# Antibody Fv design against ferrous iron transport protein A

The target is ferrous iron transport protein A from Alphaproteobacteria.

Target sequence: MTMDVSLQDMKPGDSARVVGFAKGERDYRQRLLAMGLTPGAEFSVTRVAPMGDPVEITVRNFTLTLRKAEAAILRAKRT

Starting Fv, with VH and VL each numbered sequentially: VH: EVQLLESGGGLVQPGGSLRLSCAASGFTVSSNYMAWVRQAPGKGLEWVSLLSPSGDYKYYADSVKGRFTISRDNSKNTLFLQMNRLRVEDTAVYFCVRYSQNLNGAADLWGRGTLVTVSS VL: DIQMTQSPSTLSASVGDRVTMTCRASQTIFESLAWYQQKPGKAPKLLIYQASKLASGIPSRFSGSGSGTEFTLTISSLQPDDVATYYCQQLTLDFTFGLGTKVEIK

Predicted starting complex, target first:
Amino acid sequence: MTMDVSLQDMKPGDSARVVGFAKGERDYRQRLLAMGLTPGAEFSVTRVAPMGDPVEITVRNFTLTLRKAEAAILRAKRT
Amino acid sequence: EVQLLESGGGLVQPGGSLRLSCAASGFTVSSNYMAWVRQAPGKGLEWVSLLSPSGDYKYYADSVKGRFTISRDNSKNTLFLQMNRLRVEDTAVYFCVRYSQNLNGAADLWGRGTLVTVSS
Amino acid sequence: DIQMTQSPSTLSASVGDRVTMTCRASQTIFESLAWYQQKPGKAPKLLIYQASKLASGIPSRFSGSGSGTEFTLTISSLQPDDVATYYCQQLTLDFTFGLGTKVEIK
């Protein structure tokens, strides 16, 4: 049984693949999808803010910054 | 009542070491993000290091990484900055700072600063 | 790293003038910006947090605005006590400061 990982629990240098979205604020899913975080997309964590919000990731050659609340709904599997 | 008081600054030669202390009163150091911010004479503010409330996460500016160590002693309610292999460009007033999560991470409490002079 | 650009570097104005200074971030920092006032020989003092919220004990002539990458600090009527250097600081991925705006009376 493979366990999904929350982006919030990942460290700089970790990589993962998007598997889906948890329940959360209605607009968060749309924003993540618009940023290219679609199921099957790979990303890596580049920085985590010292106070835990926000998190910086790289997906496809783009660097994105996610708020803690957005990161919380992203389900992924480590790669 | 609520205050931070730095000490341990002074004149030191390049390559030397100093340990700064910051005594806190009126609040608990281990319940807060604590930091060191420095200001070279006539220059702007530069953050130096940050310590999380748990003590598990320590952050350093690239200019000091590997040379400076932030720590604390909870029994004395005191934050420290160990500075090794000091360089002339480390000359600055060093402020002890509390960051407040209630104020969205803004630094709401500053000490008066302690001067570190690195000169031959 | 997130670059913080403050402008102008020096600002001269008369007592009673409305004074505006800006801080620009190289990428979005949302509303996670603070403004500080520093007088010579003193520690900085928090003026504004979360881009626009006035810190306790700060006169209401100070106000902040902006979000994303562009931020403004305004003093509605400059007083002699406001002669100082003002710094912005972003509070997201790192804690970088702008280089400051020095405010002087003509």

All structures and binding effects described here are computed estimates that have not been tested by experiment.

## The CDR3 loops and the target's R47–E56 stretch

The short version for VH Y99→P: likely worse binding than the starting design. The tyrosine, in CDR-H3, rests against target M51, and with proline the model cannot place the complex reliably. Proline removes the aromatic ring and also restricts the backbone, so either change could be responsible. The starting design remains the running best.

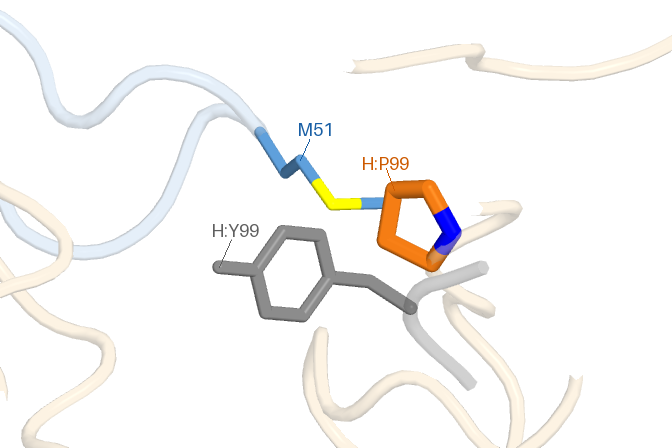
VH Y99→P beside target M51, with the old side chain in gray, the new one in orange and the target in blue. Only one of the repeated predictions is pictured each time, with dashes for its possible hydrogen bonds; the discussion ignores those that don't recur across predictions.

Our model estimates that VL F95→I boosts binding. In CDR-L3, the phenylalanine lies against target P50 and M51, whereas the isoleucine makes no lasting contact with the target. M51 changes partners, gaining VH Q101 and VL L91 and losing VH Y99. The smaller side chain may let the methionine settle more favorably between the two chains. This mutant becomes the running best.

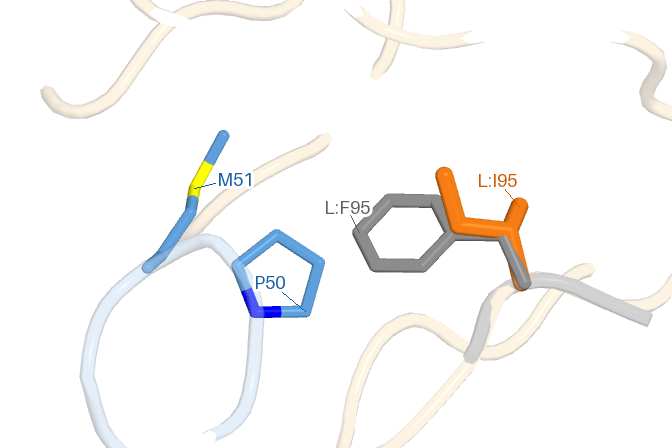
VL F95→I with target P50 and M51.

Binding is next evaluated for VL L93→W, which is predicted to help. The CDR-L3 leucine touches target R47, P54 and E56. Tryptophan keeps these and extends to V48, A49 and V55, while VH Y57 picks up target K11. The salt bridge from VL D94 to target R47 is lost, but a broad ring covering this largely nonpolar strand surface plausibly outweighs it. The mutation is carried forward.

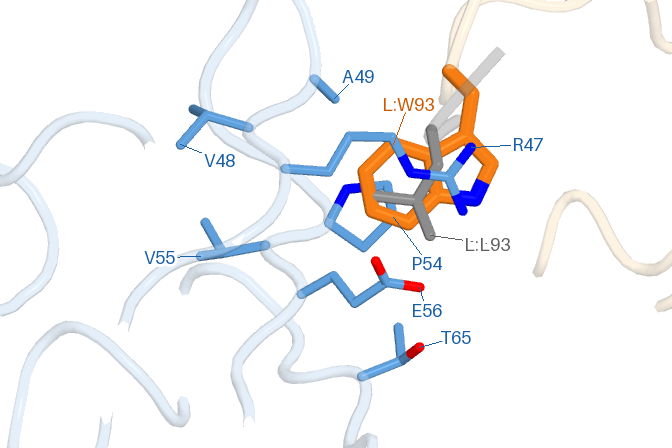
VL L93→W with target R47, V48, A49, P54, V55, E56 and T65.

## CDR-L1 at target P54 and R67

What VH N104→H/VL F30→N produces is much weaker predicted binding. In the running best, VH N104 in CDR-H3 only grazes target D53, while VL F30 in CDR-L1 sits against target P54 and R67. The mutant yields no dependable binding geometry. Trading a well-packed ring for a small polar amide is a reasonable suspect, but this pair cannot separate the two effects. Neither mutation is kept.

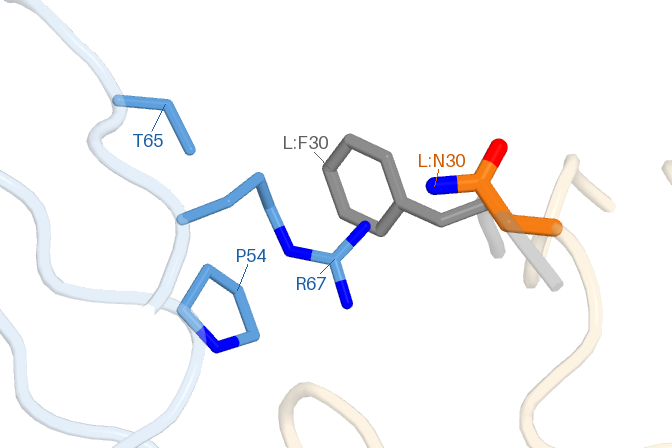
VL F30→N with target P54, T65 and R67.

The short version for VL F30→L alone: likely much worse binding. Leucine still reaches target R67 but gives up P54. Elsewhere, VL L91 loses target M51 and VL W93 gains target T65. Hydrophobic character alone seems insufficient here, perhaps because a flat aromatic face can lie against both the proline ring and the arginine. The running best retains VL F30.

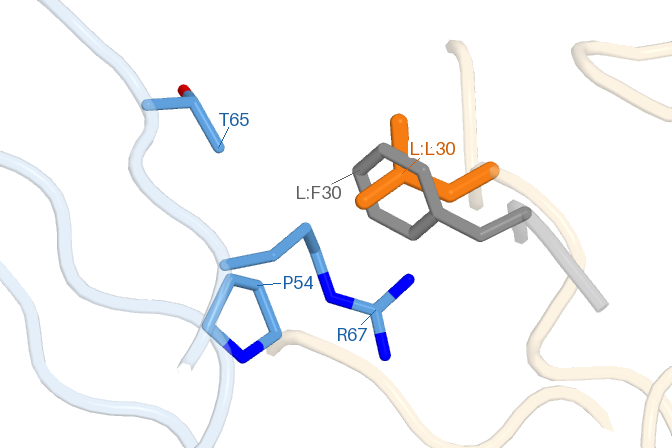
VL F30→L with target P54, T65 and R67.

## Around the target's P50–P54 loop

Our model estimates that VL L91→W diminishes binding. The CDR-L3 leucine contacts target M51, and tryptophan contacts both P50 and M51, but VH Y57 comes away from target K11. One reading is that so large a ring shifts the target in the site, adding local contact at the expense of the overall fit. The mutation is dropped.

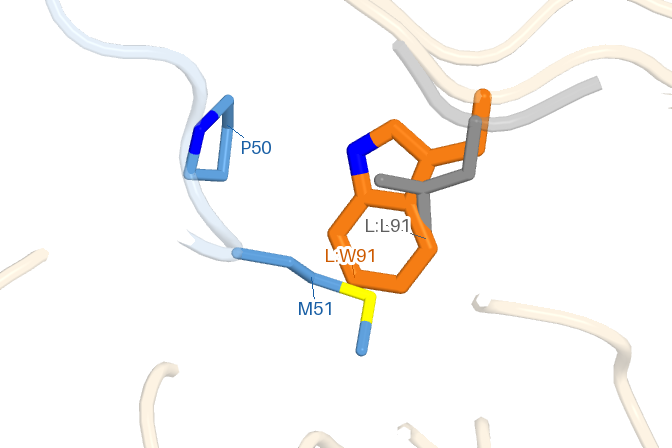
VL L91→W with target P50 and M51.

Binding is evaluated for VL W93→F, which is predicted to hurt. Phenylalanine touches all the target residues that tryptophan does, and both it and VL F30 add target T65. The contact between VH Y57 and target K11 disappears. The local contacts do not explain the decline, though the larger indole may cover the same surface more fully. Tryptophan stays.

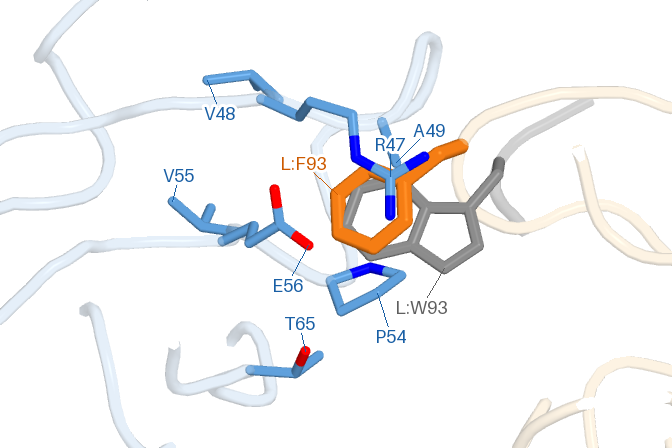
VL W93→F with target R47, V48, A49, P54, V55, E56 and T65.

What VH Y33→L produces in the model is weaker binding. This CDR-H1 tyrosine presses against target P50 and M51 and forms a hydrogen bond to the P50 backbone. Leucine preserves the nonpolar contacts but loses the bond, which suggests that the hydroxyl, or the ring that positions it, matters beside this loop. The running best is unchanged.

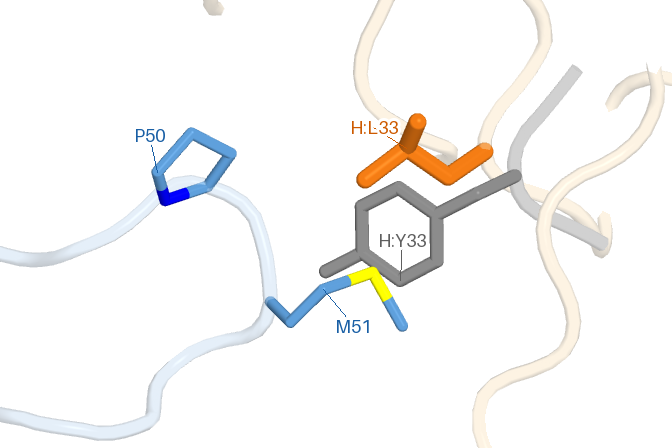
VH Y33→L with target P50 and M51.

The short version for VL S32→K: likely no change in binding. The CDR-L1 serine only brushes target R67, while lysine donates a hydrogen bond to the backbone of target D53. Further hydrogen bonds join VH Y33 to the target M51 backbone and VH N104 to D53, and VL L91 meets target P50. The cost of ordering and partly desolvating a lysine may cancel these gains. The mutation is not adopted.

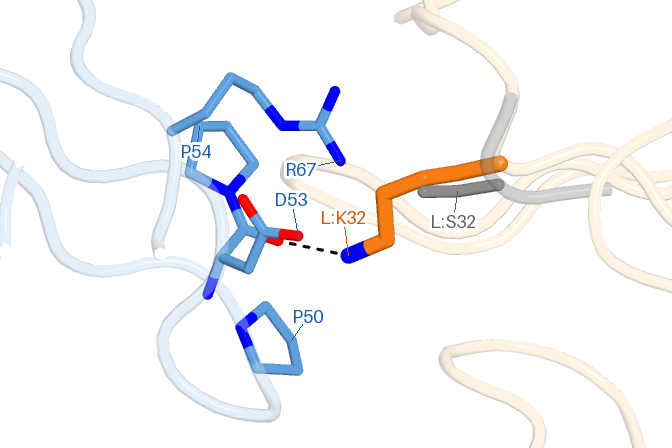
VL S32→K with target P50, D53, P54 and R67.

Our model estimates that VH G105→S leaves binding about the same. Glycine at this CDR-H3 position is scarcely in contact with target M51. Serine fits against the methionine, and VH L50 now reaches it too. There appears to be room for a small side chain, with little to gain from a polar one. The running best keeps glycine.

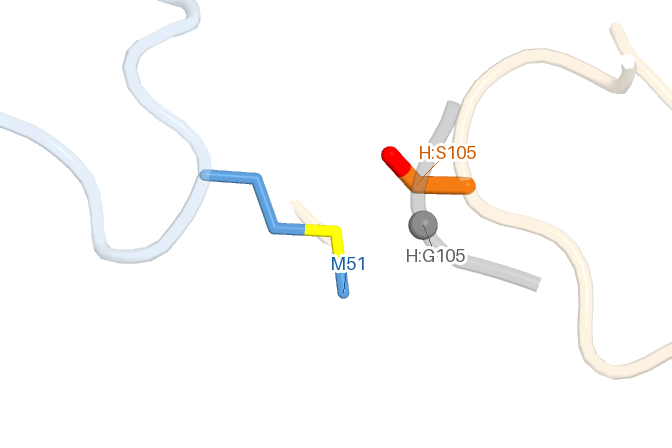
VH G105→S with target M51.

Binding is evaluated for VL L91→F, which is predicted neither to help nor to hurt. Phenylalanine gives up leucine's contact with target M51 and only skims D53, while VH L50 gains contact with M51. That exchange may balance out, and this ring is apparently easier to accommodate than tryptophan. Leucine remains in the running best.

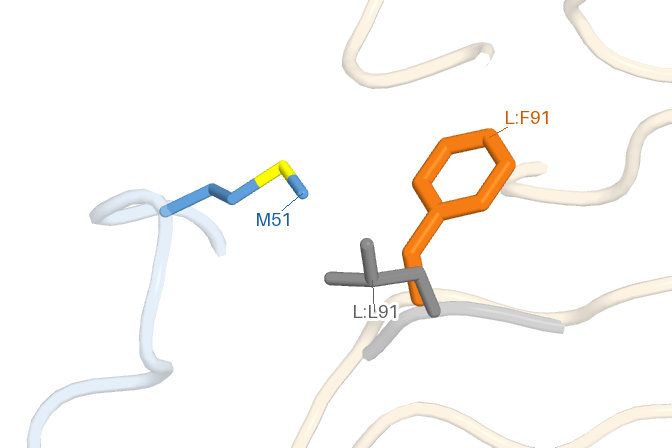
VL L91→F with target M51.

## CDR-H2 and the flanks of the target loop

What VH L50→D produces is far weaker predicted binding. The CDR-H2 leucine has only marginal contact with target P50 in the running best, yet with aspartate the model finds no convincing arrangement of the complex. A likely cause is the penalty for burying a charge beside the nonpolar P50 and M51. A position can have little direct contact and still be sensitive to chemistry. The mutant is discarded.

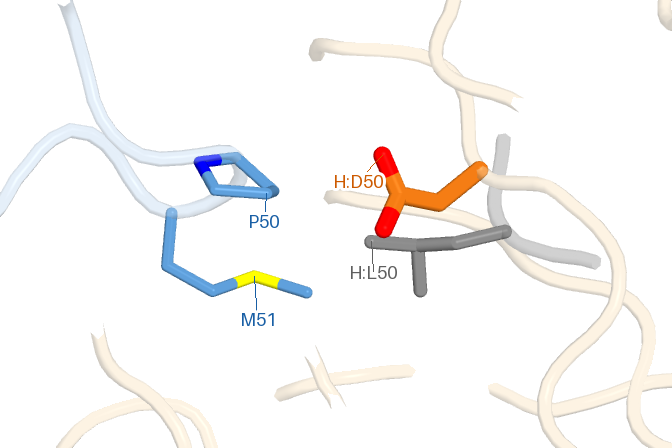
VH L50→D with target P50 and M51.

The short version for VH S52→R/VL S32→L: likely better binding. In CDR-H2, VH S52 has no persistent target contact, whereas arginine forms a salt bridge with target D9 and a hydrogen bond to the Q8 backbone. In CDR-L1, leucine replaces serine's slight touch on target R67 with packing against D53. VL W93 also gains target T65 and loses V48. Both longer side chains plausibly help by spanning gaps, but neither is tested alone, so the credit belongs to the pair. Both enter the running best.

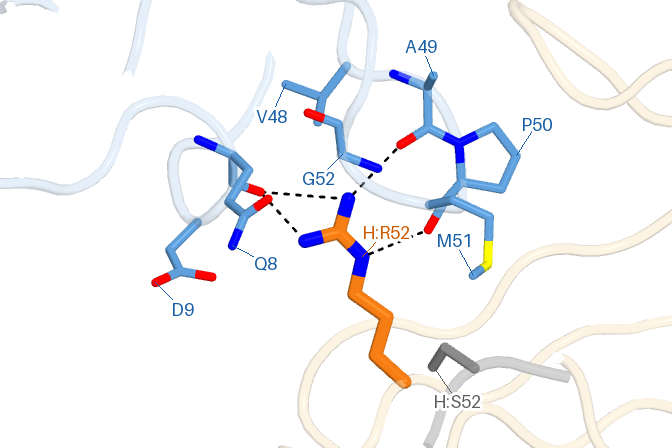
VH S52→R with target Q8, D9, V48, A49, P50, M51 and G52.

Our model estimates that VH Y57→E does not appreciably change binding. The CDR-H2 tyrosine lies along target K11, and glutamate hardly reaches that lysine, forming no salt bridge despite its opposite charge. VL W93 regains target V48. Loose electrostatic attraction may offset the lost packing, or this contact may simply contribute little. Tyrosine is retained.

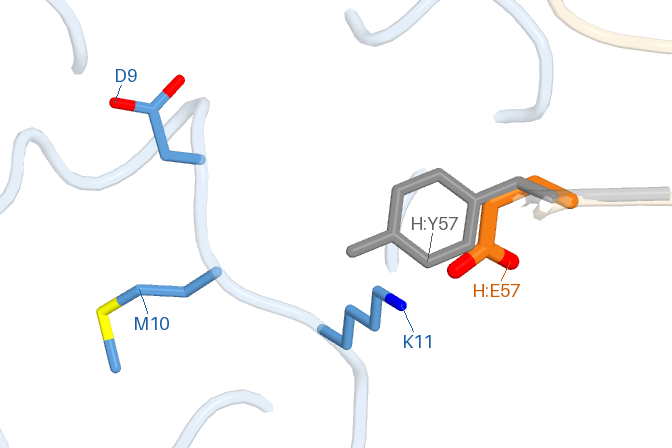
VH Y57→E with target D9, M10 and K11.

Binding is evaluated for VH N104→Q, which has no clear predicted effect. Asparagine and glutamine both make only glancing contact with target D53 and R67. Lengthening this CDR-H3 amide by a methylene creates no new interaction, consistent with a position at the margin of the site. The running best keeps asparagine.

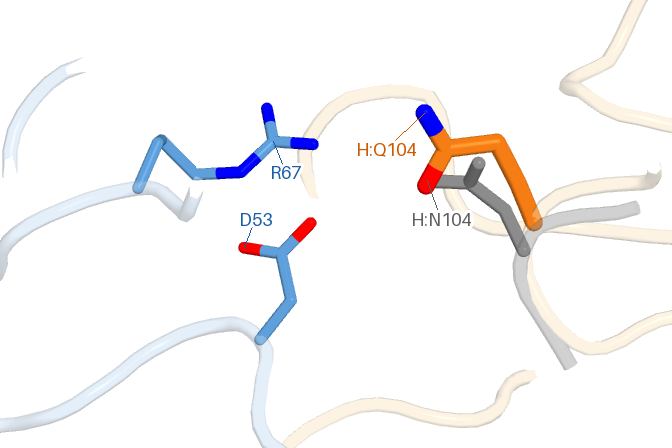
VH N104→Q with target D53 and R67.

## VL at target M51 and D53

What VL L32→P produces in the model is much weaker binding. Leucine leans on target D53, and proline has no sustained contact with the target. VH Y99, which touches target M51 again in the running best, loses that contact. VH Y59 gains a hydrogen bond to the target A49 backbone, and VL W93 gains target V48. Since serine and lysine are both tolerated here earlier, proline may be distorting CDR-L1 as well as removing a contact. Leucine stays.

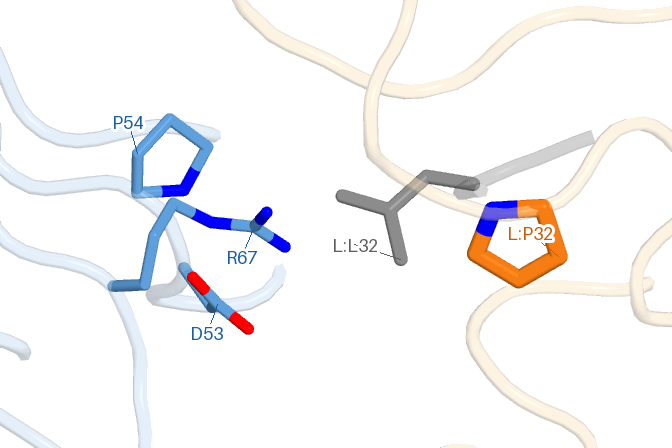
VL L32→P with target D53, P54 and R67.

Our model estimates that VL L91→H boosts binding. Histidine sits against target M51 as leucine does, and the new contacts arise elsewhere: VH L50 with target M51, VL L32 with target R67 and VL W93 with target V48. A compact ring may seat the loop well, where phenylalanine loses M51 and tryptophan seems too bulky. This mutant becomes the running best.

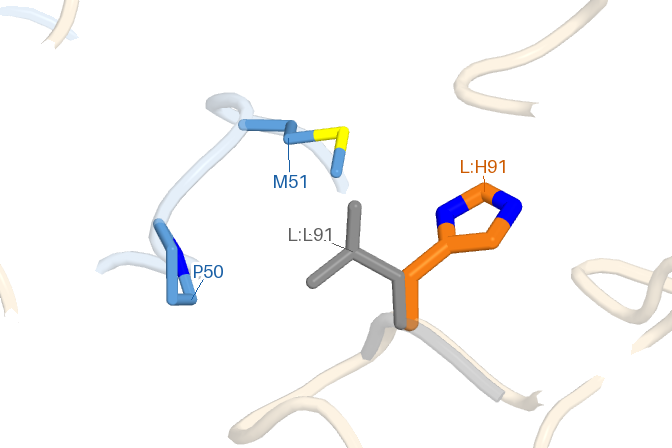
VL L91→H with target P50 and M51.

## The whole interface

The best design overall carries VH S52→R and VL S32→L/L91→H/L93→W/F95→I. It is predicted to bind far better than the starting Fv, and its interface is modeled with confidence.

Final sequence: VH: EVQLLESGGGLVQPGGSLRLSCAASGFTVSSNYMAWVRQAPGKGLEWVSLLRPSGDYKYYADSVKGRFTISRDNSKNTLFLQMNRLRVEDTAVYFCVRYSQNLNGAADLWGRGTLVTVSS VL: DIQMTQSPSTLSASVGDRVTMTCRASQTIFELLAWYQQKPGKAPKLLIYQASKLASGIPSRFSGSGSGTEFTLTISSLQPDDVATYYCQQHTWDITFGLGTKVEIK

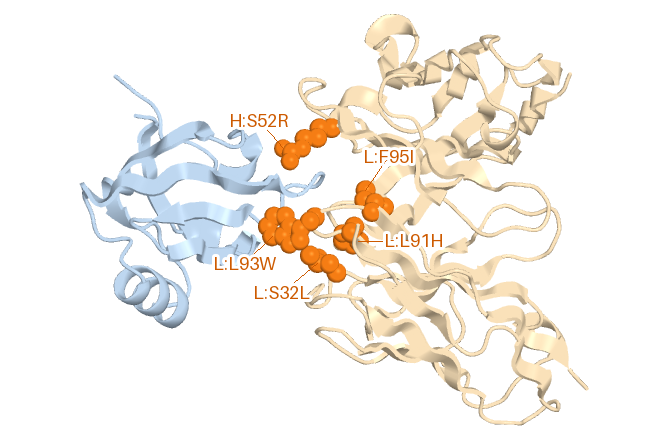
The final complex, with the target in pale blue, the binder in pale orange and the side chains that differ from the start as orange spheres.

The predictions favor a close-fitting, mostly nonpolar enclosure for target P50 and M51, built from VH Y33, L50, Y59 and Y99 together with VL H91. Tyrosine is preferred to leucine at VH 33. More bulk is not always useful here: histidine does best of the residues tried at VL 91, and isoleucine beats phenylalanine at VL 95.

Beside this loop, the predictions favor aromatic faces, with tryptophan at VL 93 across the target's R47–A49 and P54–E56 segments and phenylalanine at VL 30 against target P54 and R67. In the final model, VL E31 also forms a salt bridge with R67. On the flanks, arginine at VH 52 reaching target Q8 and D9 and leucine at VL 32 against target D53 are favored as a pair. The single mutations tried at VH 57, 104 and 105 make little difference.

The changes to avoid, by these predictions, are proline at VH 99 or VL 32, an acidic side chain at VH 50, tryptophan at VL 91, and smaller replacements for the rings at VH 33, VL 30 and VL 93.